The starting design is a 67-residue minibinder that lays its first strand alongside a strand of its target, a thioesterase from Streptomyces.

Target sequence: MTRLPLFHSTVRPEWIDYNGHMSEAYYSLVFGHATDALMAETGLGPAYRESTRCSLYTVESHIRFLQDVPDAAHLAIRTRVLGAAARKAHFAHEMYVVGDPESEPAPDALPVATTELLSVHVDQRTARAAVFPDTVRHRFTELTEPPPPWVGRSIATVA

Starting binder sequence: GRDIYFKFFDIDDDDDDDYTFSIAEQEFKDKDGDIVILYSIFIKNKDKSKYALIIIYKGKIYIHLFN

Predicted starting complex, target first:
């Protein structure tokens, strides 16, 4: 199974709320950066977007905030491609706190947040869905993996 | 734990080219200098439309969906 590189980020003091924890908005910012990294890995990077005026637009999203994140925490974000069609991509991100800026999460680590996304490839000039280039769709297919257990669930499991 | 979930439509592969998408971002400051970010998202399917207003304010995310 081909895996994407982890996206790494370190929590900044300005991301911290009055209670000493990372604010919701900055979880979303970090996930947005992880999506940018996925786009770069699949041929949808800045040069592609500038030359074609096409990009990914999110049409369905589910964000879970599972644990508070302290100041200066090092984050690793694992991205999983869950599927792709002619004009849309399904993917997810898992956010972990790690000990060093470029570390992998431990095998038994639990994510501090997750997001599941369904995004449409949109030509911004027409505001309409556009077919992925064959090379881009091929790359999504190569990266597609079975969904983790938490994907698609509407209710958290009660222990 | 807290969840944020939104969905505009069940997007059908057979009708993918019938969707149109608009996104606008506006940024303001309140009277105390705190930043408010508004994302206005407008998506059309064949015979229906959805509007979403996503507000980011003091680190919190608020979502309002309209027909």
């Amino acid at each position: 199974m081909t895996r994407l590189p982890l996206f790494h980020s370190t929590v900044r003091p300005e991301w911290i709320d009055y209670n000493g924890h990372m604010s919701e908005a900055y979880y979303s910012l970090v996930f947005g950066h992880a999506t940018d990294a996925l786009m770069a890995e699949t041929g949808l990077g800045p040069a592609y977007r500038e030359s074609t005026r096409c990009s990914l637009y999110t049409v369905e999203s589910h964000i879970r905030f599972l644990q508070d994140v302290p100041d200066a925490a090092h984050l690793a974000i694992r991205t999983r491609v869950l599927g792709a069609a002619a004009r849309k991509a399904h993917f997810a991100h898992e956010m972990y706190v790690v000990g060093d800026p470029e570390s992998e999460p431990a095998p038994d680590a639990l994510p501090v947040a997750t997001t599941e996304l369904l995004s449409v490839h949109v030509d911004q000039r027409t505001a309409r869905a556009a077919v992925f280039p064959d090379t881009v769709r091929h790359r999504f297919t190569e990266l597609t993996e079975p969904p983790p257990p938490w994907v698609g669930r509407s209710i958290a499991t009660v222990a | 734990g807290r969840d944020i979930y939104f969905k505009f439509f069940d997007i059908d592969d057979d009708d993918d080219d019938d969707y149109t998408f608009s996104i606008a971002e506006q940024e303001f400051k309140d009277k105390d200098g705190d930043i408010v970010i508004l994302y206005s998202i407008f998506i059309k399917n064949k015979d229906k439309s959805k509007y979403a207003l996503i507000i980011i304010y003091k680190g919190k995310i608020y979502i309002h969906l309209f027909n």

Every structure here is computed, and every verdict on binding comes from prediction rather than measurement.

Binder residues R2, I4, F6 and F8 form a ladder of backbone hydrogen bonds with target F65, I63, S61 and V59. An aspartate-rich binder loop then passes target R87 and K88. On the binder's second strand, F21 sits among target Y57, V59, V120, V122 and A129, while binder G59, K60 and I61 meet the target helix carrying E24 and A25. Each design is compared with the incumbent, the best design so far.

The model says D3E/I11Y strengthens the interface with the target. The longer E3 keeps the hydrogen bond to target H62 and now rests against R64. In the loop, Y11 retains the backbone hydrogen bond to target K88 but trades isoleucine's contact with V59 for K88, V120 and A129, surfaces that suit a broad ring. Binder D13 also gains hydrogen bonds to the backbone of target A86 and R87. Either substitution could be responsible, and both enter the incumbent.

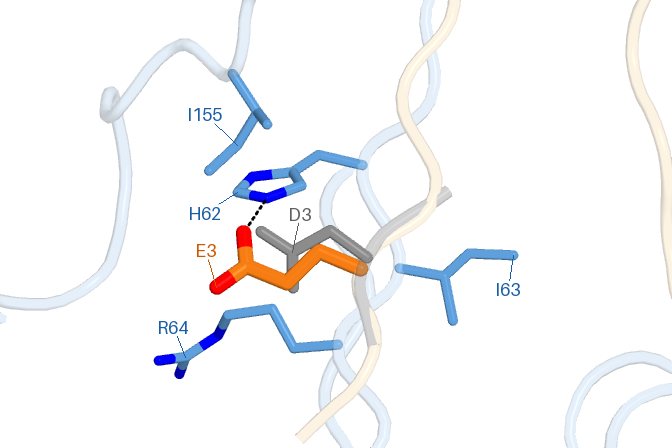
D3E is shown with the old side chain in gray, the new one in orange, and target residues including H62 and R64 in blue. Here and below, any dashes link polar atoms that lie close in one sampled model; only those that persist from model to model count as bonds in the text.

Incorporating I4V/Y5L is predicted to reduce affinity sharply. In the incumbent's first strand, I4 lies against target F65, while Y5 hydrogen-bonds to target E60 and leans on H62. The variant cannot be placed reliably, so any explanation is an inference: valine has less reach, and leucine has neither tyrosine's ring nor its hydroxyl. Neither is kept.

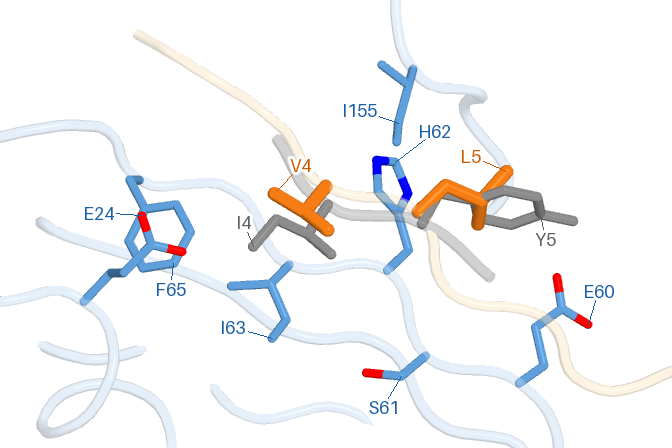
I4V/Y5L is shown near target E60, H62, I63 and F65.

Here F21K/I56F is examined, and predicted binding is greatly diminished, with no dependable docking. Binder I56, on the fourth strand, only grazes target A25, whereas F21 occupies the largely nonpolar pocket around target V59, V120 and V122. Burying a charged lysine there would probably be costly, although this pair cannot separate the two effects. The incumbent stands.

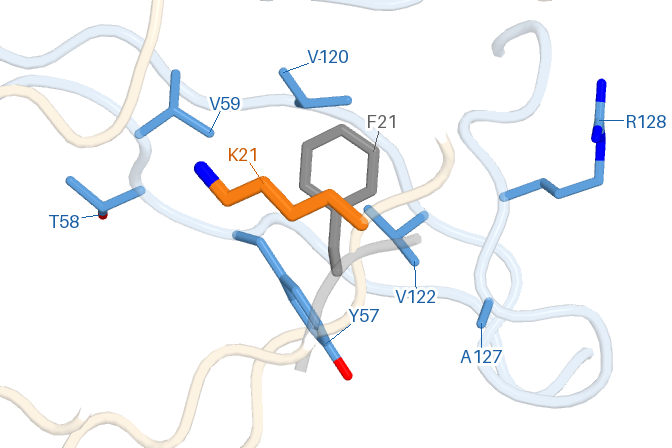
F21K is shown among target Y57, V59, V120 and V122.

For I23Q, the predicted call is no real difference. Glutamine on the second strand rests against target Y57 as isoleucine does, suggesting that this contact does not need a fully nonpolar side chain. The incumbent keeps I23.

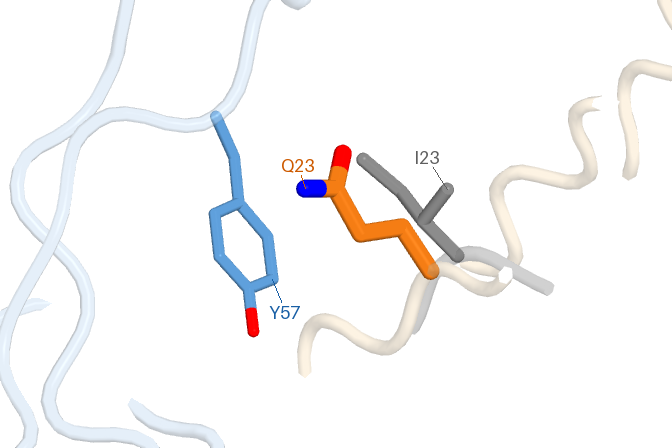
I23Q is shown beside target Y57.

Assuming the binder acquires D16P, the complex is expected to be about as stable as before. Loop residue D16 has no steady contact in the incumbent, and proline gains one with target R87. However, binder Y11 and I61 lose their backbone hydrogen bonds to target K88 and E24, and binder T20 leaves target A127. The gain and losses may cancel, and proline is not adopted.

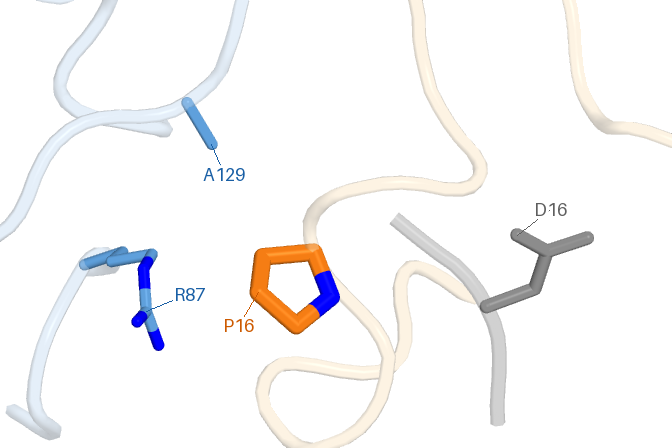
D16P is shown near target R87 and A129, with the old binder laid onto the new pose.

According to the model, Y5G/K7R severely weakens the interface, leaving no trustworthy bound arrangement. Both original side chains touch target E60. Arginine preserves lysine's charge, but glycine removes the tyrosine's ring and hydrogen bond, and its flexibility may loosen the pairing strand. That is plausible rather than isolated, and both substitutions are dropped.

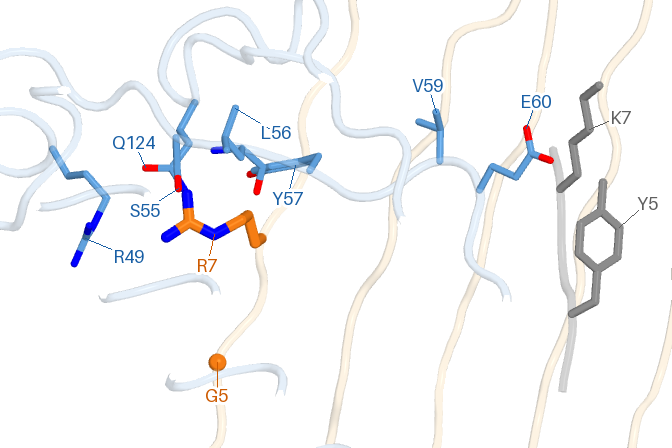
Y5G/K7R is laid onto the earlier design's pose, near target Y57, V59 and E60.

Incorporating T20I should leave predicted affinity essentially unaltered. On the second strand, threonine touches target A127 and R128, and isoleucine keeps only R128. Both are beta-branched and comfortable in strands, which may explain the tolerance. The incumbent is unchanged.

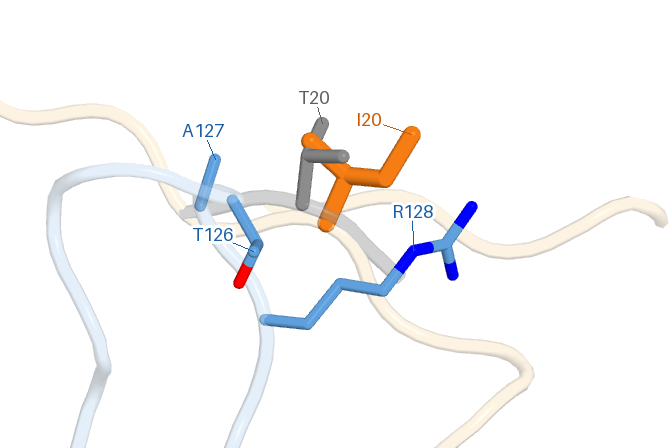
T20I is shown beside target T126, A127 and R128.

With R2P/F21D under examination, modelled binding is much diminished, and the binder finds no convincing position. R2 normally makes a salt bridge with target E24 and pairs with the backbone of target F65. Proline lacks both the charge and a backbone amide hydrogen. Aspartate, meanwhile, would bring a charge into the nonpolar pocket that binder F21 fills. Either could be enough, and neither is retained.

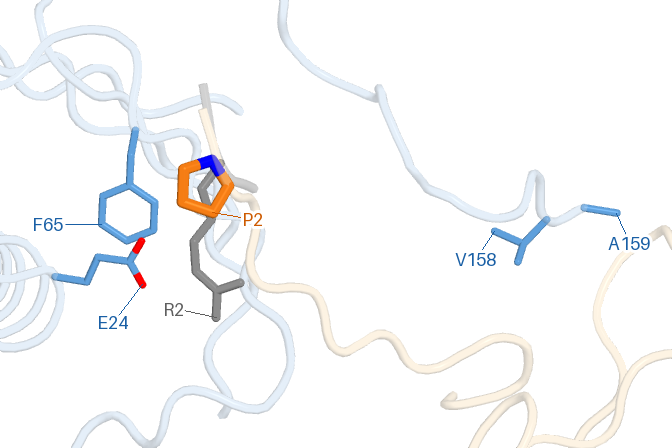
R2P is shown near target E24 and F65.

For G59L, the computed call is far worse. This loop glycine makes backbone hydrogen bonds with target E24 and A25, so the chains come very close. The variant has no reliable placement, but leucine probably either crowds the helix or resists a backbone bend that glycine adopts easily. Glycine stays.

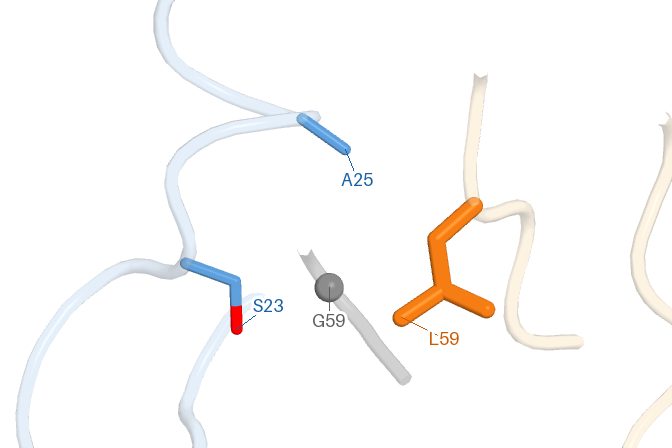
G59L is laid onto the earlier design's pose, beside target S23 and A25.

If the binder acquires S22L/G59N/I61H, the complex is predicted to be far less stable, and its geometry becomes uncertain. Binder S22 only brushes target Y57, but G59 and I61 both engage target E24 and A25. Losing glycine again could suffice, given G59L, and a polar histidine may fit the helix less well than isoleucine. The set is discarded.

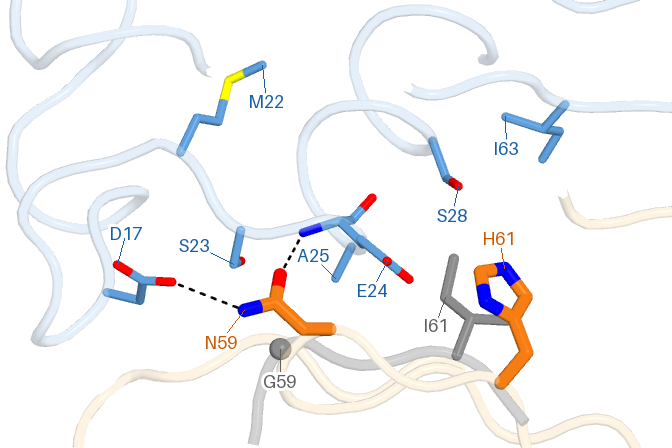
G59N/I61H is shown near target S23, E24, A25 and S28.

The model has F6Q/K7R/F21L greatly weakening the interface, with no credible docked structure. In the incumbent, F6 lies against target S61, K7 against target E60, and F21 in the pocket. Leucine is nonpolar but may fill that pocket incompletely, while glutamine removes a ring from the first strand. The blame cannot be divided, and the incumbent remains.

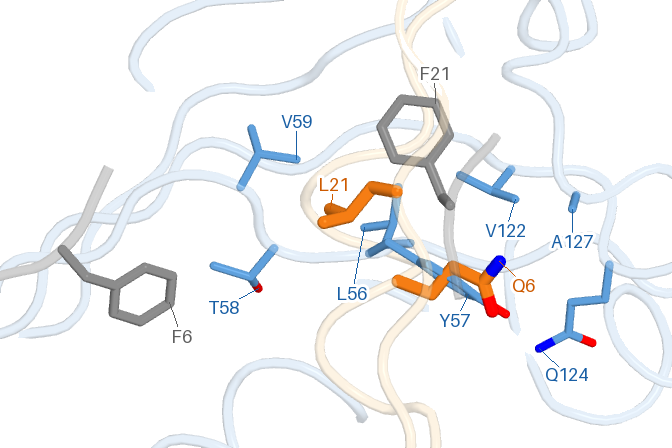
F6Q/F21L is laid onto the earlier design's pose, near target Y57, T58, V59 and V122.

Incorporating F8L is expected to boost affinity. Just past the first strand, leucine keeps the backbone hydrogen bond with target V59 but loses the ring's contact with it, and binder D13 no longer rests against target R87. These contacts do not explain the improvement. L8 joins the incumbent.

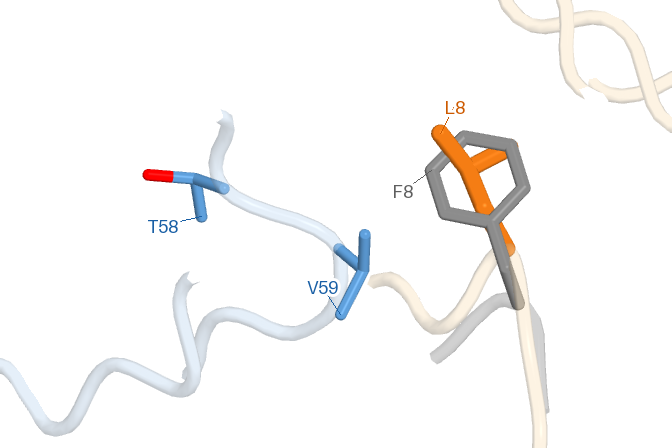
F8L is shown beside target T58 and V59.

Here the design is G1F/K7L/L8I, and predicted binding is heavily diminished. Binder G1 scarcely reaches target F65, K7 lies against target E60, and L8 pairs with target V59. Without a reliable structure, possible causes include added bulk at the terminus, loss of a positive charge beside the glutamate, and branching close to the paired backbone. None of the three is carried forward.

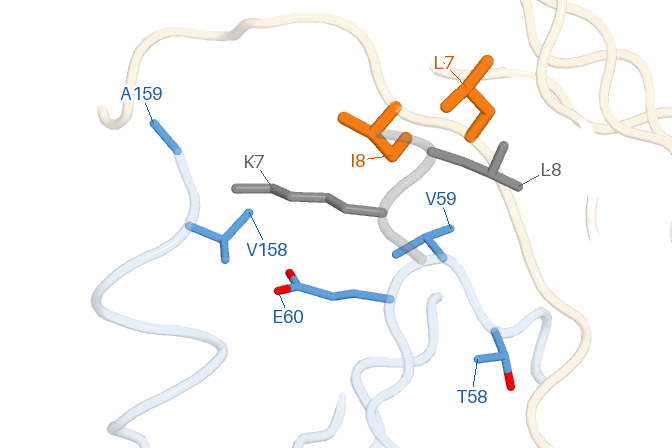
K7L/L8I is laid onto the earlier design's pose, near target T58, V59 and E60.

For I56F alone, the predicted call is better. Where isoleucine hardly reaches target A25, the larger phenylalanine settles against it. Alanine's small methyl group plausibly leaves room for a ring to cover this part of the helix. F56 enters the incumbent, and the result points to lysine as the likely problem in F21K/I56F.

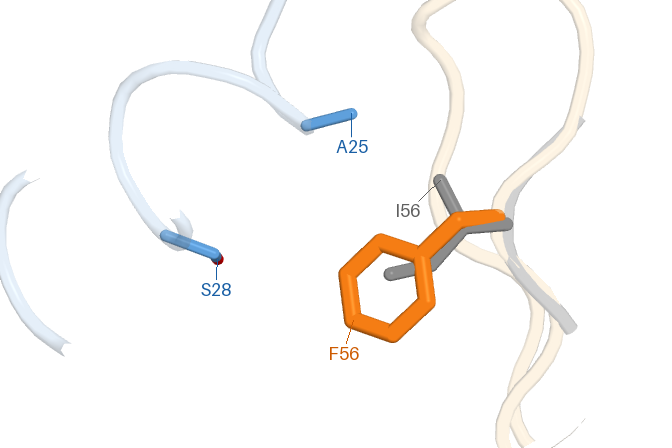
I56F is shown beside target A25 and S28.

Should the binder acquire D18L, the modelled complex will be less stable. Either loop residue only skims target R128, while binder F21 gains contact with R128 and loses it with target V59. Removing a negative charge near arginine may cost some attraction, though the altered pocket contacts could also matter. D18 is retained.

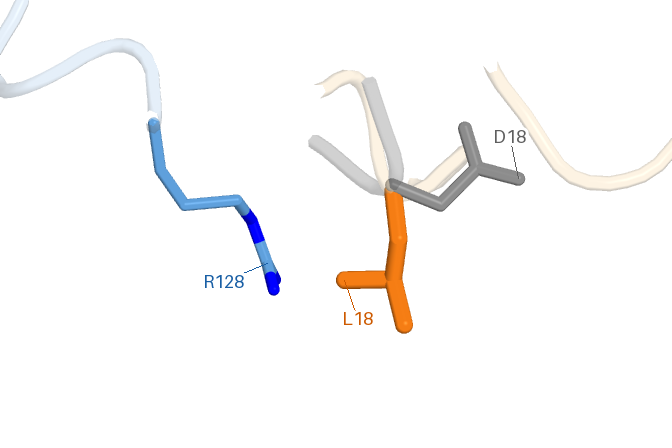
D18L is shown near target R128.

The model finds that F9I/T20I/I23Q strengthens the interface. Loop residue F9 has no steady target contact, but I9 meets the nonpolar side chain of target V59. Binder I20 keeps target R128 while giving up A127, Q23 stays against target Y57, and binder F21 gains contact with R128. Because T20I and I23Q each make little difference in an earlier incumbent, F9I is a plausible contributor, but it is never tested alone. All three are carried forward.

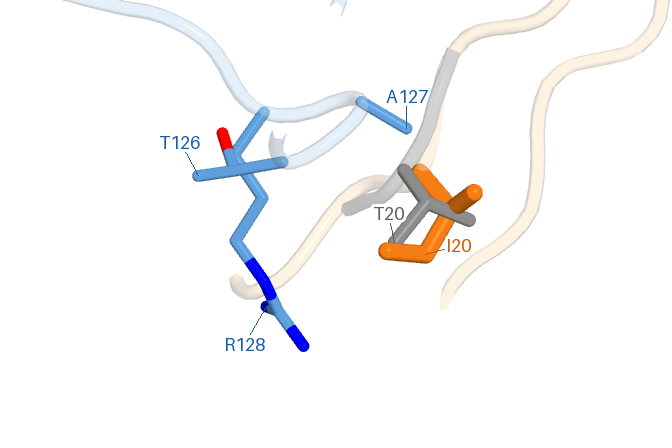
T20I is shown with target T126, A127 and R128.

Incorporating F6L/S22G/I35P is not predicted to alter affinity appreciably. L6 keeps the backbone hydrogen bond with target S61 while losing the ring's contacts with T58 and S61. Binder position 22 still only grazes target Y57, and position 35 has no steady contact. The backbone pairing at binder position 6 may therefore matter more than the ring. The incumbent stays as it is.

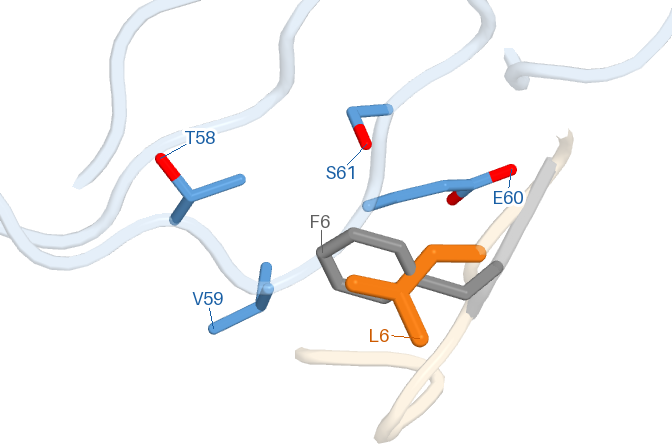
F6L is shown alongside target T58, V59, E60 and S61.

Here I35P is examined by itself, and computed binding is largely unaffected. Neither residue at this third-strand position holds a contact with the target, which may be why even proline, usually awkward in strands, is tolerated. A new salt bridge between binder D13 and target R87 brings no clear benefit, and the substitution is not kept.

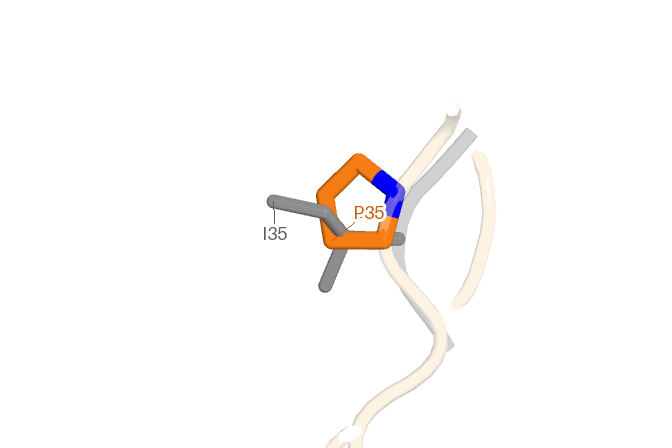
I35P is shown with no target residue close enough to be drawn.

For I4S/I61H, the predicted call is far worse. S4 keeps its backbone pairing with target I63 but loses isoleucine's contact with F65. H61 merely brushes target E24 and F65, giving up the backbone hydrogen bond to E24 and the close fit against E24 and A25. Binder G59 and K60 lose their hold on the helix too. Nonpolar side chains seem to secure this end of the interface, though their separate roles are unresolved. Both isoleucines stay.

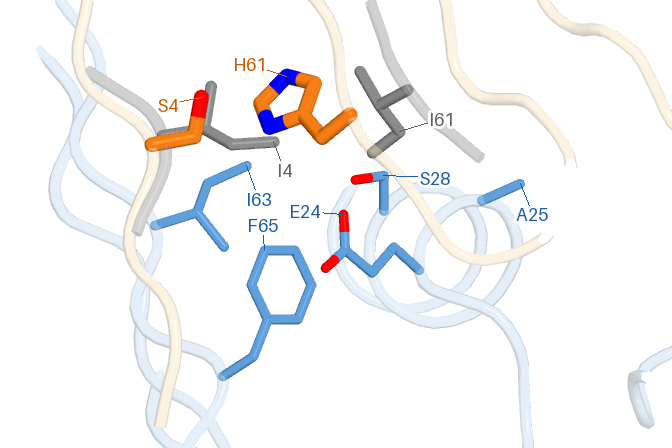
I4S/I61H is shown near target E24, A25, S28, I63 and F65.

The best design overall carries D3E/F8L/F9I/I11Y/T20I/I23Q/I56F. It is predicted to bind far better than the start, and its interface is modelled with confidence.

Final binder sequence: GREIYFKLIDYDDDDDDDYIFSQAEQEFKDKDGDIVILYSIFIKNKDKSKYALIIFYKGKIYIHLFN

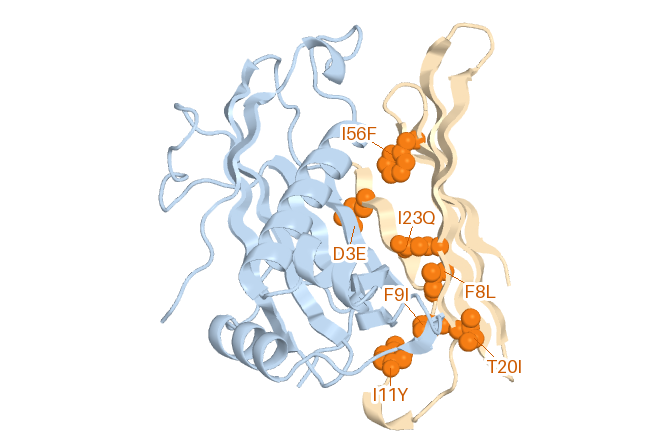
The whole final complex is shown with the target in pale blue, the binder in pale orange, and side chains that differ from the start as orange spheres.

Against this target, the predictions favor a binder whose positions 2, 4, 6 and 8 pair with the target strand from F65 to V59. The preferred side chains there are arginine at 2 for target E24, isoleucine at 4 for F65, and tyrosine at 5 and lysine at 7 for E60, although that evidence comes from combined substitutions. They also favor binder F21 in the nonpolar pocket, since every design replacing it fares far worse, always alongside other changes. At the target helix, they favor glycine at binder position 59, isoleucine at 61, and phenylalanine at 56, which in the best design reaches target A25 and S28.

In the binder's loop, the predictions prefer leucine to phenylalanine at 8, and aspartate to leucine at 18, where the best design forms a salt bridge with target R128. Binder I9 and Y11, like E3 on the strand, belong to favorable combinations, while positions 16, 20, 23 and 35 tolerate the replacements tried. What the predictions discourage is charge in the pocket, a larger residue in place of binder G59, proline or glycine in the pairing strand, and polar replacements for binder I4 and I61 together.